# A helical minibinder against a 3-keto-disaccharide hydrolase domain

A loop tryptophan was the most distinctive residue of the site on this target, a 3-keto-disaccharide hydrolase domain-containing protein from Verrucomicrobiales. All structures and outcomes here were computed, and none was confirmed by experiment.

Target sequence: MKFPAALTALLVLGTAFAIADDKPVAAKPEAGREIVLFNGKSLDDWEMVDVGGSGQVELEGGLMLINQGENISGAVYKKAAALPMINYEITLEAKRMQGVDFFVGLTFPVGDVKHCATLVCGGWGGSVTGISSIDGLDASENNTSSYQRYNDNQWYPIKLRVTAKNLSAWVGDKQVIDEDIEGKKISVRPGPVESYLPLSFTTYNTMAAIRNVKLTTIAEPK

Starting binder: DIVEELEEIKDALTDAQEVVFNKLKPLYGENSAERAYLKAAFDTLTEMRHIVYALKMAEIERRK

Predicted complex (target, then binder):
Amino acid sequence: MKFPAALTALLVLGTAFAIADDKPVAAKPEAGREIVLFNGKSLDDWEMVDVGGSGQVELEGGLMLINQGENISGAVYKKAAALPMINYEITLEAKRMQGVDFFVGLTFPVGDVKHCATLVCGGWGGSVTGISSIDGLDASENNTSSYQRYNDNQWYPIKLRVTAKNLSAWVGDKQVIDEDIEGKKISVRPGPVESYLPLSFTTYNTMAAIRNVKLTTIAEPK
Amino acid sequence: DIVEELEEIKDALTDAQEVVFNKLKPLYGENSAERAYLKAAFDTLTEMRHIVYALKMAEIERRK
Repeated sequence: MKFPAALTALLVLGTAFAIADDKPVAAKPEAGREIVLFNGKSLDDWEMVDVGGSGQVELEGGLMLINQGENISGAVYKKAAALPMINYEITLEAKRMQGVDFFVGLTFPVGDVKHCATLVCGGWGGSVTGISSIDGLDASENNTSSYQRYNDNQWYPIKLRVTAKNLSAWVGDKQVIDEDIEGKKISVRPGPVESYLPLSFTTYNTMAAIRNVKLTTIAEPK
Repeated sequence: DIVEELEEIKDALTDAQEVVFNKLKPLYGENSAERAYLKAAFDTLTEMRHIVYALKMAEIERRK
């Protein structure tokens, strides 16, 4: 019995497996390194994106103001390629100034720019908090979902933690998301949010203010 | 008053959303046909909420 082609294909597959599965080990950032993404002095590192009907994004009084549009409004961080994309936290403060839907749409990468998700605060008519999307289910459907109300013109501290195995989020002192993601698909909702990859703040039919945006590296969890 | 009536509709839509989310959704499995219908209902209530808000804002603007 001859296996010359099968054996050659197996050796090629073995080589392809080694090449396909091996990634260069990037220099690991030191834990606790803080990167300021927005400090109230400039929006130069942010680009407004207009998906049709988007409100303006302005710097006013030390705040990033995302004005209410008729659809998604927001800005993308220009320097995301220089950021760690795993084992990090993002902190910010946000408030809903007016509107009917989410006032925080924080799109973020999980490992690389092809695997992004969105932390949603105040979605689906004002009260859904969760991550879109896990295994194709959005923030209203998956296990990260909670239904709670946000007060207009109240500042909420928000923290997001991203590791290879877990997505965690806090609103104030309350942990609202603690989701095991190992083996799950991570994506954004199809549609306008796809124009805001890989790192952005968005709103839907809502005016929001954002301040004190920072990214902090964390140690790889054991 | 038109604005008051629109607020009443908004509140009824919000209450319906909360019933769908908190009371109906947990009765069915994640991949069931019922969950898909409940998701569609929740999204429809969301869109109605947006329409009612738009009508309210148009009425406020008309009064200026």

The binder's first helix met target W124, Y147 and R149, while its second ran from target E141 across W124 to V100 and D101. Each step altered the template, meaning the best design so far. Positions up to 64 below belong to the binder, and higher numbers to the target.

## The connecting loop and second helix

Step 1 changed E to D at position 30, in the loop between the helices, and predicted binding was essentially unchanged. E30 had only grazed target N143, and the shorter aspartate found no lasting partner, so little seemed to be at stake. The starting design remained the template.

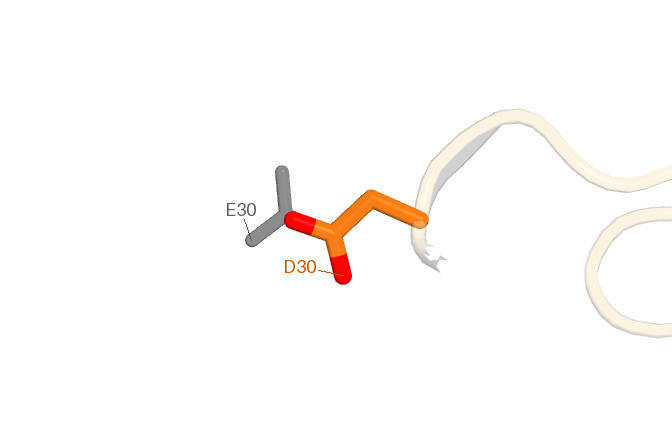
E to D at position 30, with the old binder laid onto the new pose, the old side chain gray and the new orange; target residues, blue in close-ups, were too distant to draw. Each close-up shows one of several predicted models, with close polar atoms joined by dashes; only those that persist from model to model count as bonds in the text.

In step 2, R to L at position 49 in the second helix greatly improved predicted binding. Arginine had brushed target V100 and G125, whereas leucine settled against G125. Glycine leaves its backbone exposed, and a compact nonpolar side chain probably covered that surface better than a long, charged one. L49 entered the template.

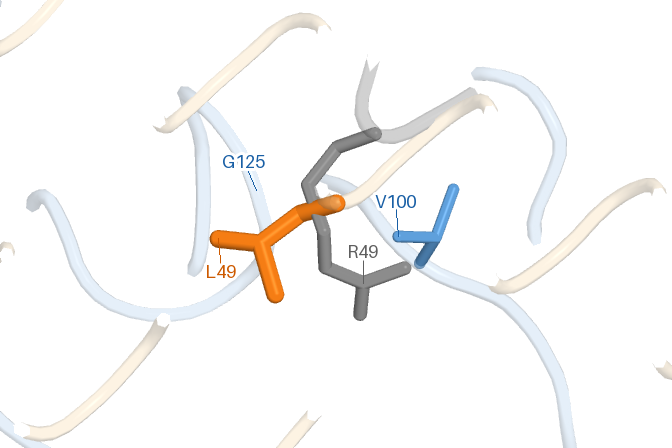
R to L at position 49, with target V100 and G125.

## The faces of both helices

Step 3 combined F to I at position 21 with K to Y at position 39, a pair predicted to be very damaging. In the first helix, F21 had lain across target S145, S146 and Y147; in the second, K39 had rested on E141. The variant could not be placed reliably on the target. Losing a broad ring or a complementary charge could have been responsible, and neither substitution was kept.

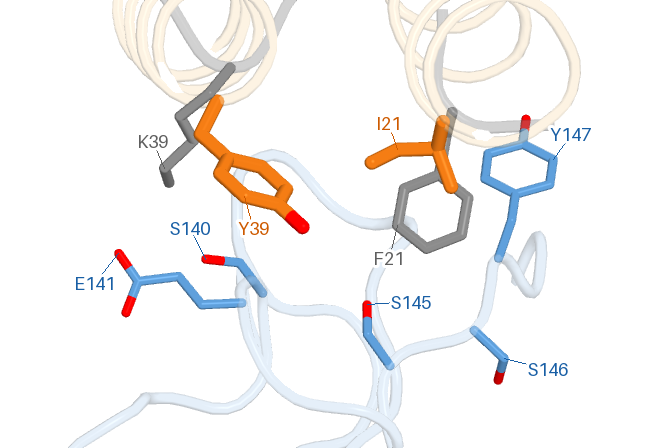
F to I at position 21 and K to Y at position 39, with target S140, E141 and S145 to Y147.

Step 4 made T to I at position 46 and L to R at position 49, and the result was expected to be a far weaker binder. T46 had touched target W124 and hydrogen-bonded to its backbone, a bond that an isoleucine side chain cannot make. No dependable pose emerged. Because restoring arginine also undid the earlier gain, isoleucine's own effect stayed unknown. Both were discarded.

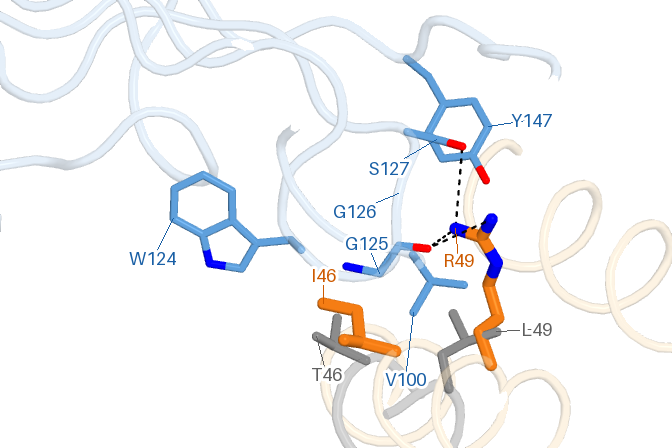
T to I at position 46 and L to R at position 49, with target V100, W124, G125 and Y147.

Y to F at position 53, in step 5, was predicted to be harmless but brought no gain. This second-helix ring still lay on target G99 and V100 and now met Q98 too. The hydroxyl's hydrogen bond to target Q68 disappeared, suggesting that it had contributed little. The template kept Y53.

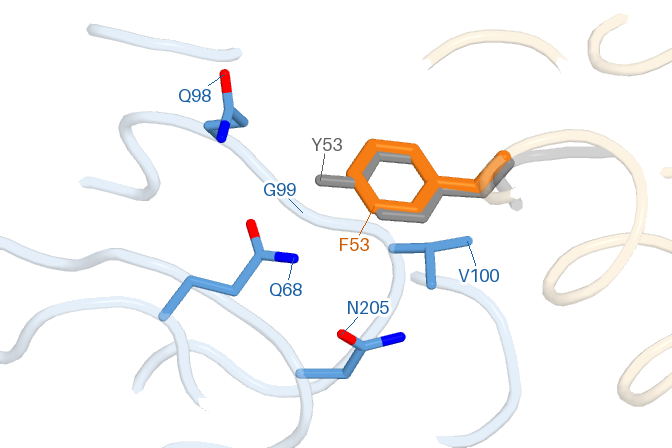
Y to F at position 53, with target Q68, Q98, G99 and V100.

## Around target Y147 and R149

Step 6, Q to L at position 17 in the first helix, reduced predicted binding. Glutamine had hydrogen-bonded to both target Y147 and the W124 backbone, whereas leucine merely skimmed them. Nearby, binder T14 and D15 lost their hold on target R149. The position appeared to need a hydrogen-bonding group, and Q17 stayed.

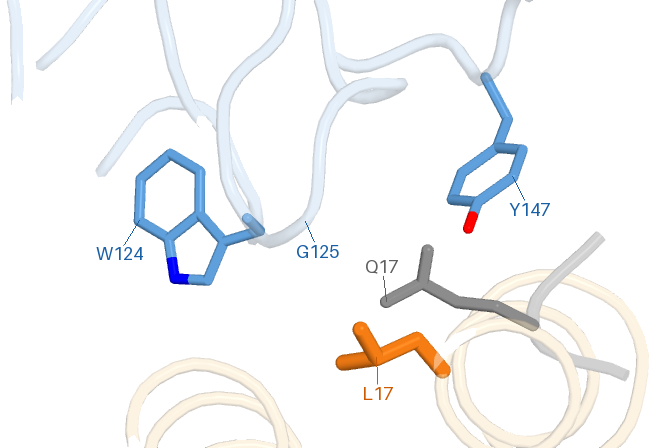
Q to L at position 17, with target W124, G125 and Y147.

Step 7 paired D to E at position 15 with K to L at position 39, which was expected to hurt badly. D15 had formed a salt bridge with target R149, but the longer glutamate held no stable contact despite its equal charge. L39 hardly reached target E141, where lysine had packed. Either loss could have mattered, and the template stood.

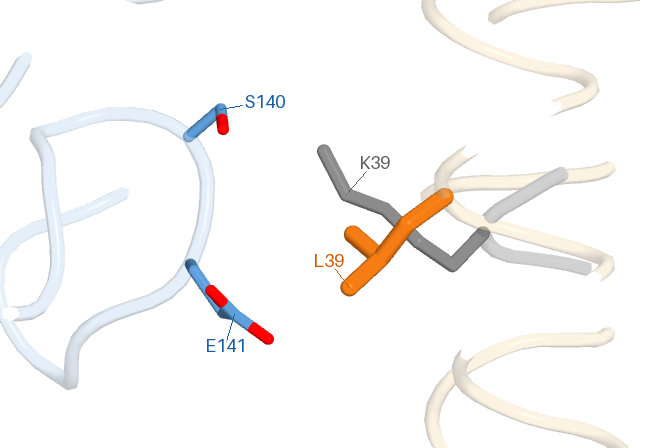
K to L at position 39, with target S140 and E141.

In step 8, Q to H at position 17 and Y to F at position 28 were together predicted to be helpful. Histidine preserved glutamine's packing and hydrogen bond with target Y147, though not the bond to the W124 backbone. Loop residue 28 had no persistent target contact before or after. These contacts did not explain the gain or assign it to one substitution. Both were carried forward.

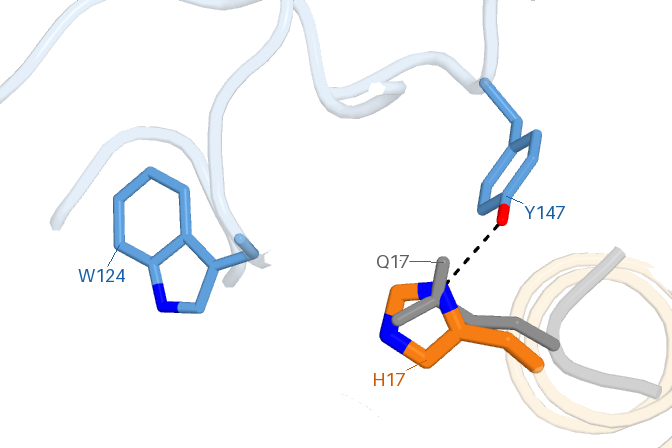
Q to H at position 17, with target W124 and Y147.

Step 9 changed H to V at position 17, and predicted binding was sharply reduced. Valine gave up the hydrogen bond and packing with target Y147 and only brushed W124. Together with the leucine result, this suggested that the position needed enough reach and polarity to bond with Y147. H17 was retained.

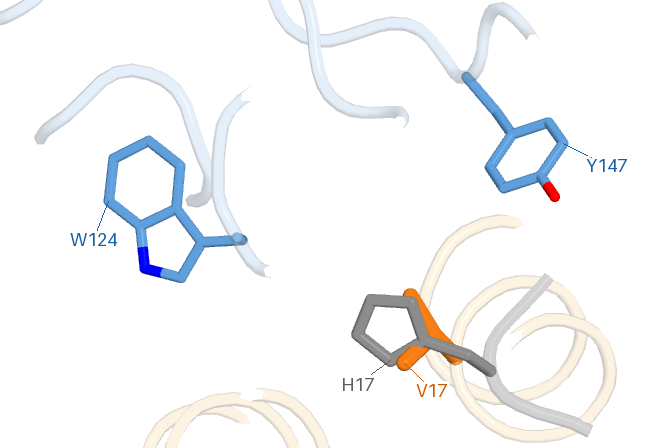
H to V at position 17, with target W124 and Y147.

T to D at position 14 and L to I at position 49, in step 10, were predicted to be tolerated, with no real difference. In the first helix, threonine's packing on target Y147 and R149 gave way to a hydrogen bond from the D14 backbone to R149. I49 still covered target G125 and also met V100, consistent with either aliphatic side chain suiting that patch. Neither was adopted.

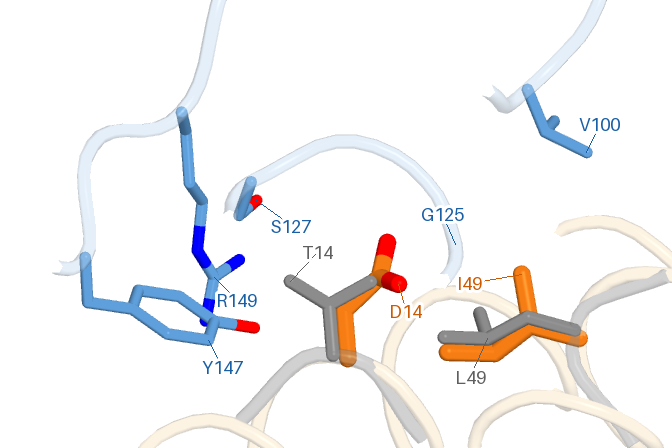
T to D at position 14 and L to I at position 49, with target V100, G125, Y147 and R149.

## Target W124 and the flanking loops

Step 11 brought K to R at position 25 and F to I at position 42, a combination predicted to be harmful. In the first helix, K25 had scarcely met target S140, while arginine hydrogen-bonded to S145 and the N142 backbone. In the second, I42 kept phenylalanine's contact with target W124 but lost V128. Poorer packing may have outweighed the new bonds, although the effects were not separated. Both were dropped.

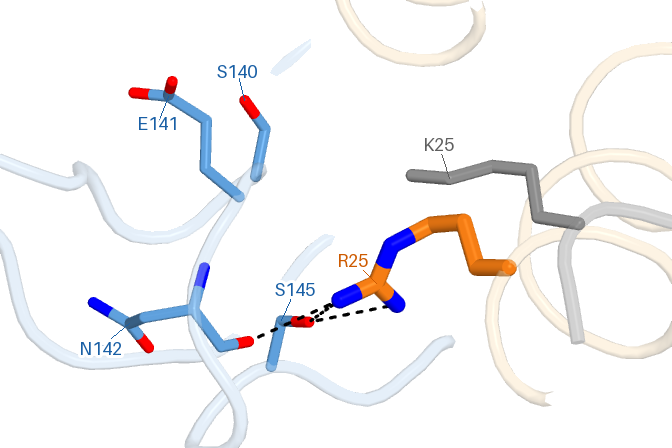
K to R at position 25, with target S140, E141, N142 and S145.

Step 12, H to Y at position 50 in the second helix, was predicted to be advantageous. Like histidine, tyrosine lay against target V100 and D101 and hydrogen-bonded to D101, but it met G125 in place of Y204. Farther away, binder F28 gained contact with target S140 and E141, and K25 bonded to the S145 backbone. The benefit may have come from local fit or a small shift of the whole binder. Y50 joined the template.

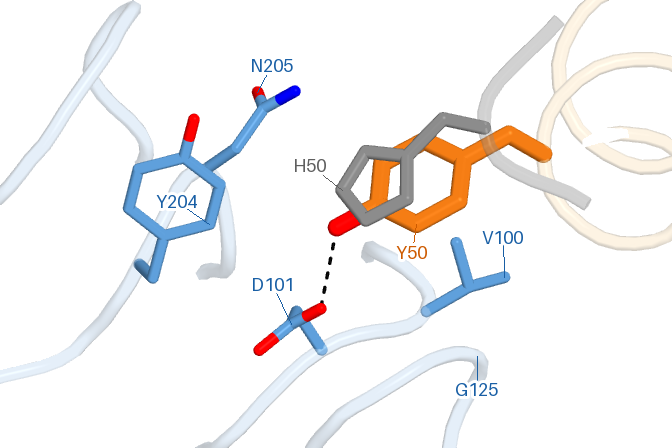
H to Y at position 50, with target V100, D101, G125 and Y204.

With F to L at position 42, step 13 was expected to yield a much weaker binder. Phenylalanine had rested on target W124, while leucine made no sustained contact, and binder T14 also lost its grip on target Y147. As isoleucine had also appeared in a poorer design, the tryptophan probably favored an aromatic neighbor here. F42 stayed.

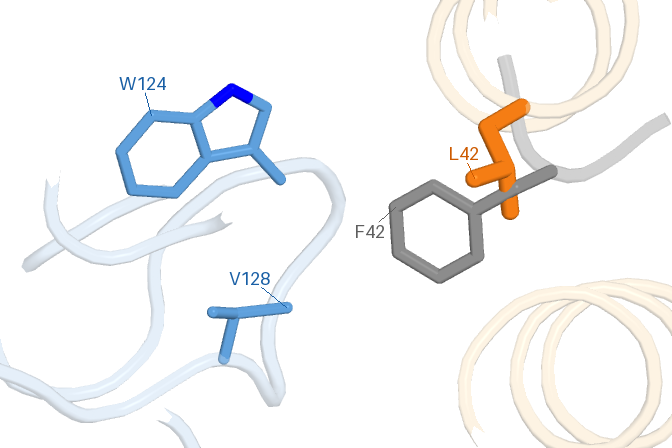
F to L at position 42, with target W124 and V128.

Step 14 joined H to L at position 17 with T to Y at position 46, and was predicted to be severely damaging. H17 had been bonding to target Y147 and the W124 backbone, and T46 had sat against W124. The variant's placement was too uncertain to read new contacts. Leucine had already fared poorly at 17, and a bulky tyrosine may also have crowded the tryptophan. Neither was kept.

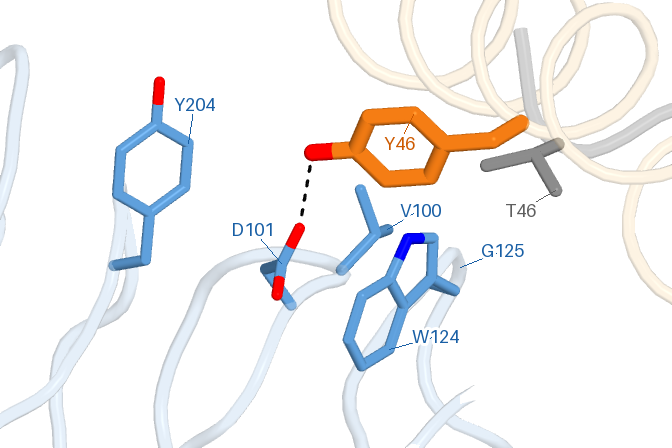
T to Y at position 46, with target V100, D101, W124, G125 and Y204.

Step 15, F to V at position 28, left predicted binding about unchanged. The ring had spanned target S140, E141, N142 and S145, whereas valine touched E141 and N142. The wider coverage from this loop position apparently added little, and the template retained F28.

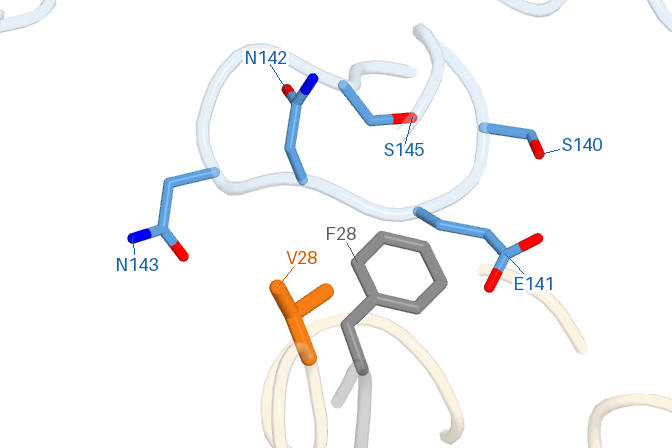
F to V at position 28, with target S140, E141, N142 and S145.

## The whole interface

The best design came from step 12 and was expected to be a far stronger binder than the start, with a confidently modelled interface. It carried Q to H at position 17, Y to F at position 28, R to L at position 49 and H to Y at position 50.

Final binder: DIVEELEEIKDALTDAHEVVFNKLKPLFGENSAERAYLKAAFDTLTEMLYIVYALKMAEIERRK

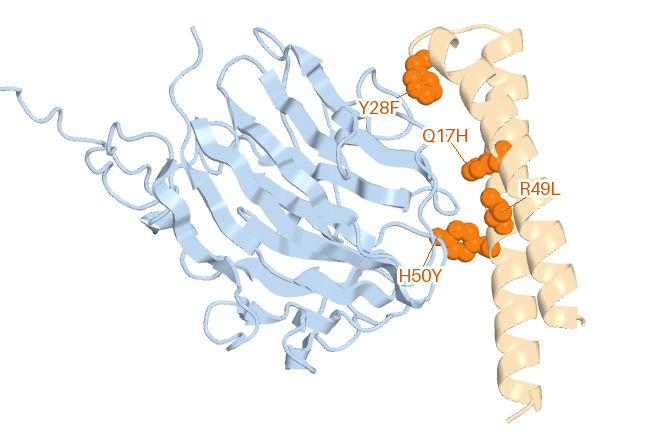
The final complex, with the target pale blue, the binder pale orange and the side chains that differ from the start as orange spheres.

On the binder's second helix, the predictions favored an aromatic ring at 42 against target W124, an aliphatic residue at 49 over G125, and tyrosine at 50 bonding to D101. On the first helix, they favored a hydrogen-bonding residue such as histidine or glutamine at 17, facing target Y147. They also supported keeping binder D15 by target R149, F21 on the S145 to Y147 stretch, K39 near E141 and a small T46 against W124, although these were changed only in pairs. Binder positions 28 and 30 and the hydroxyl of Y53 appeared forgiving. The predictions argued most clearly against aliphatic residues at 17, leucine at 42 and arginine at 49.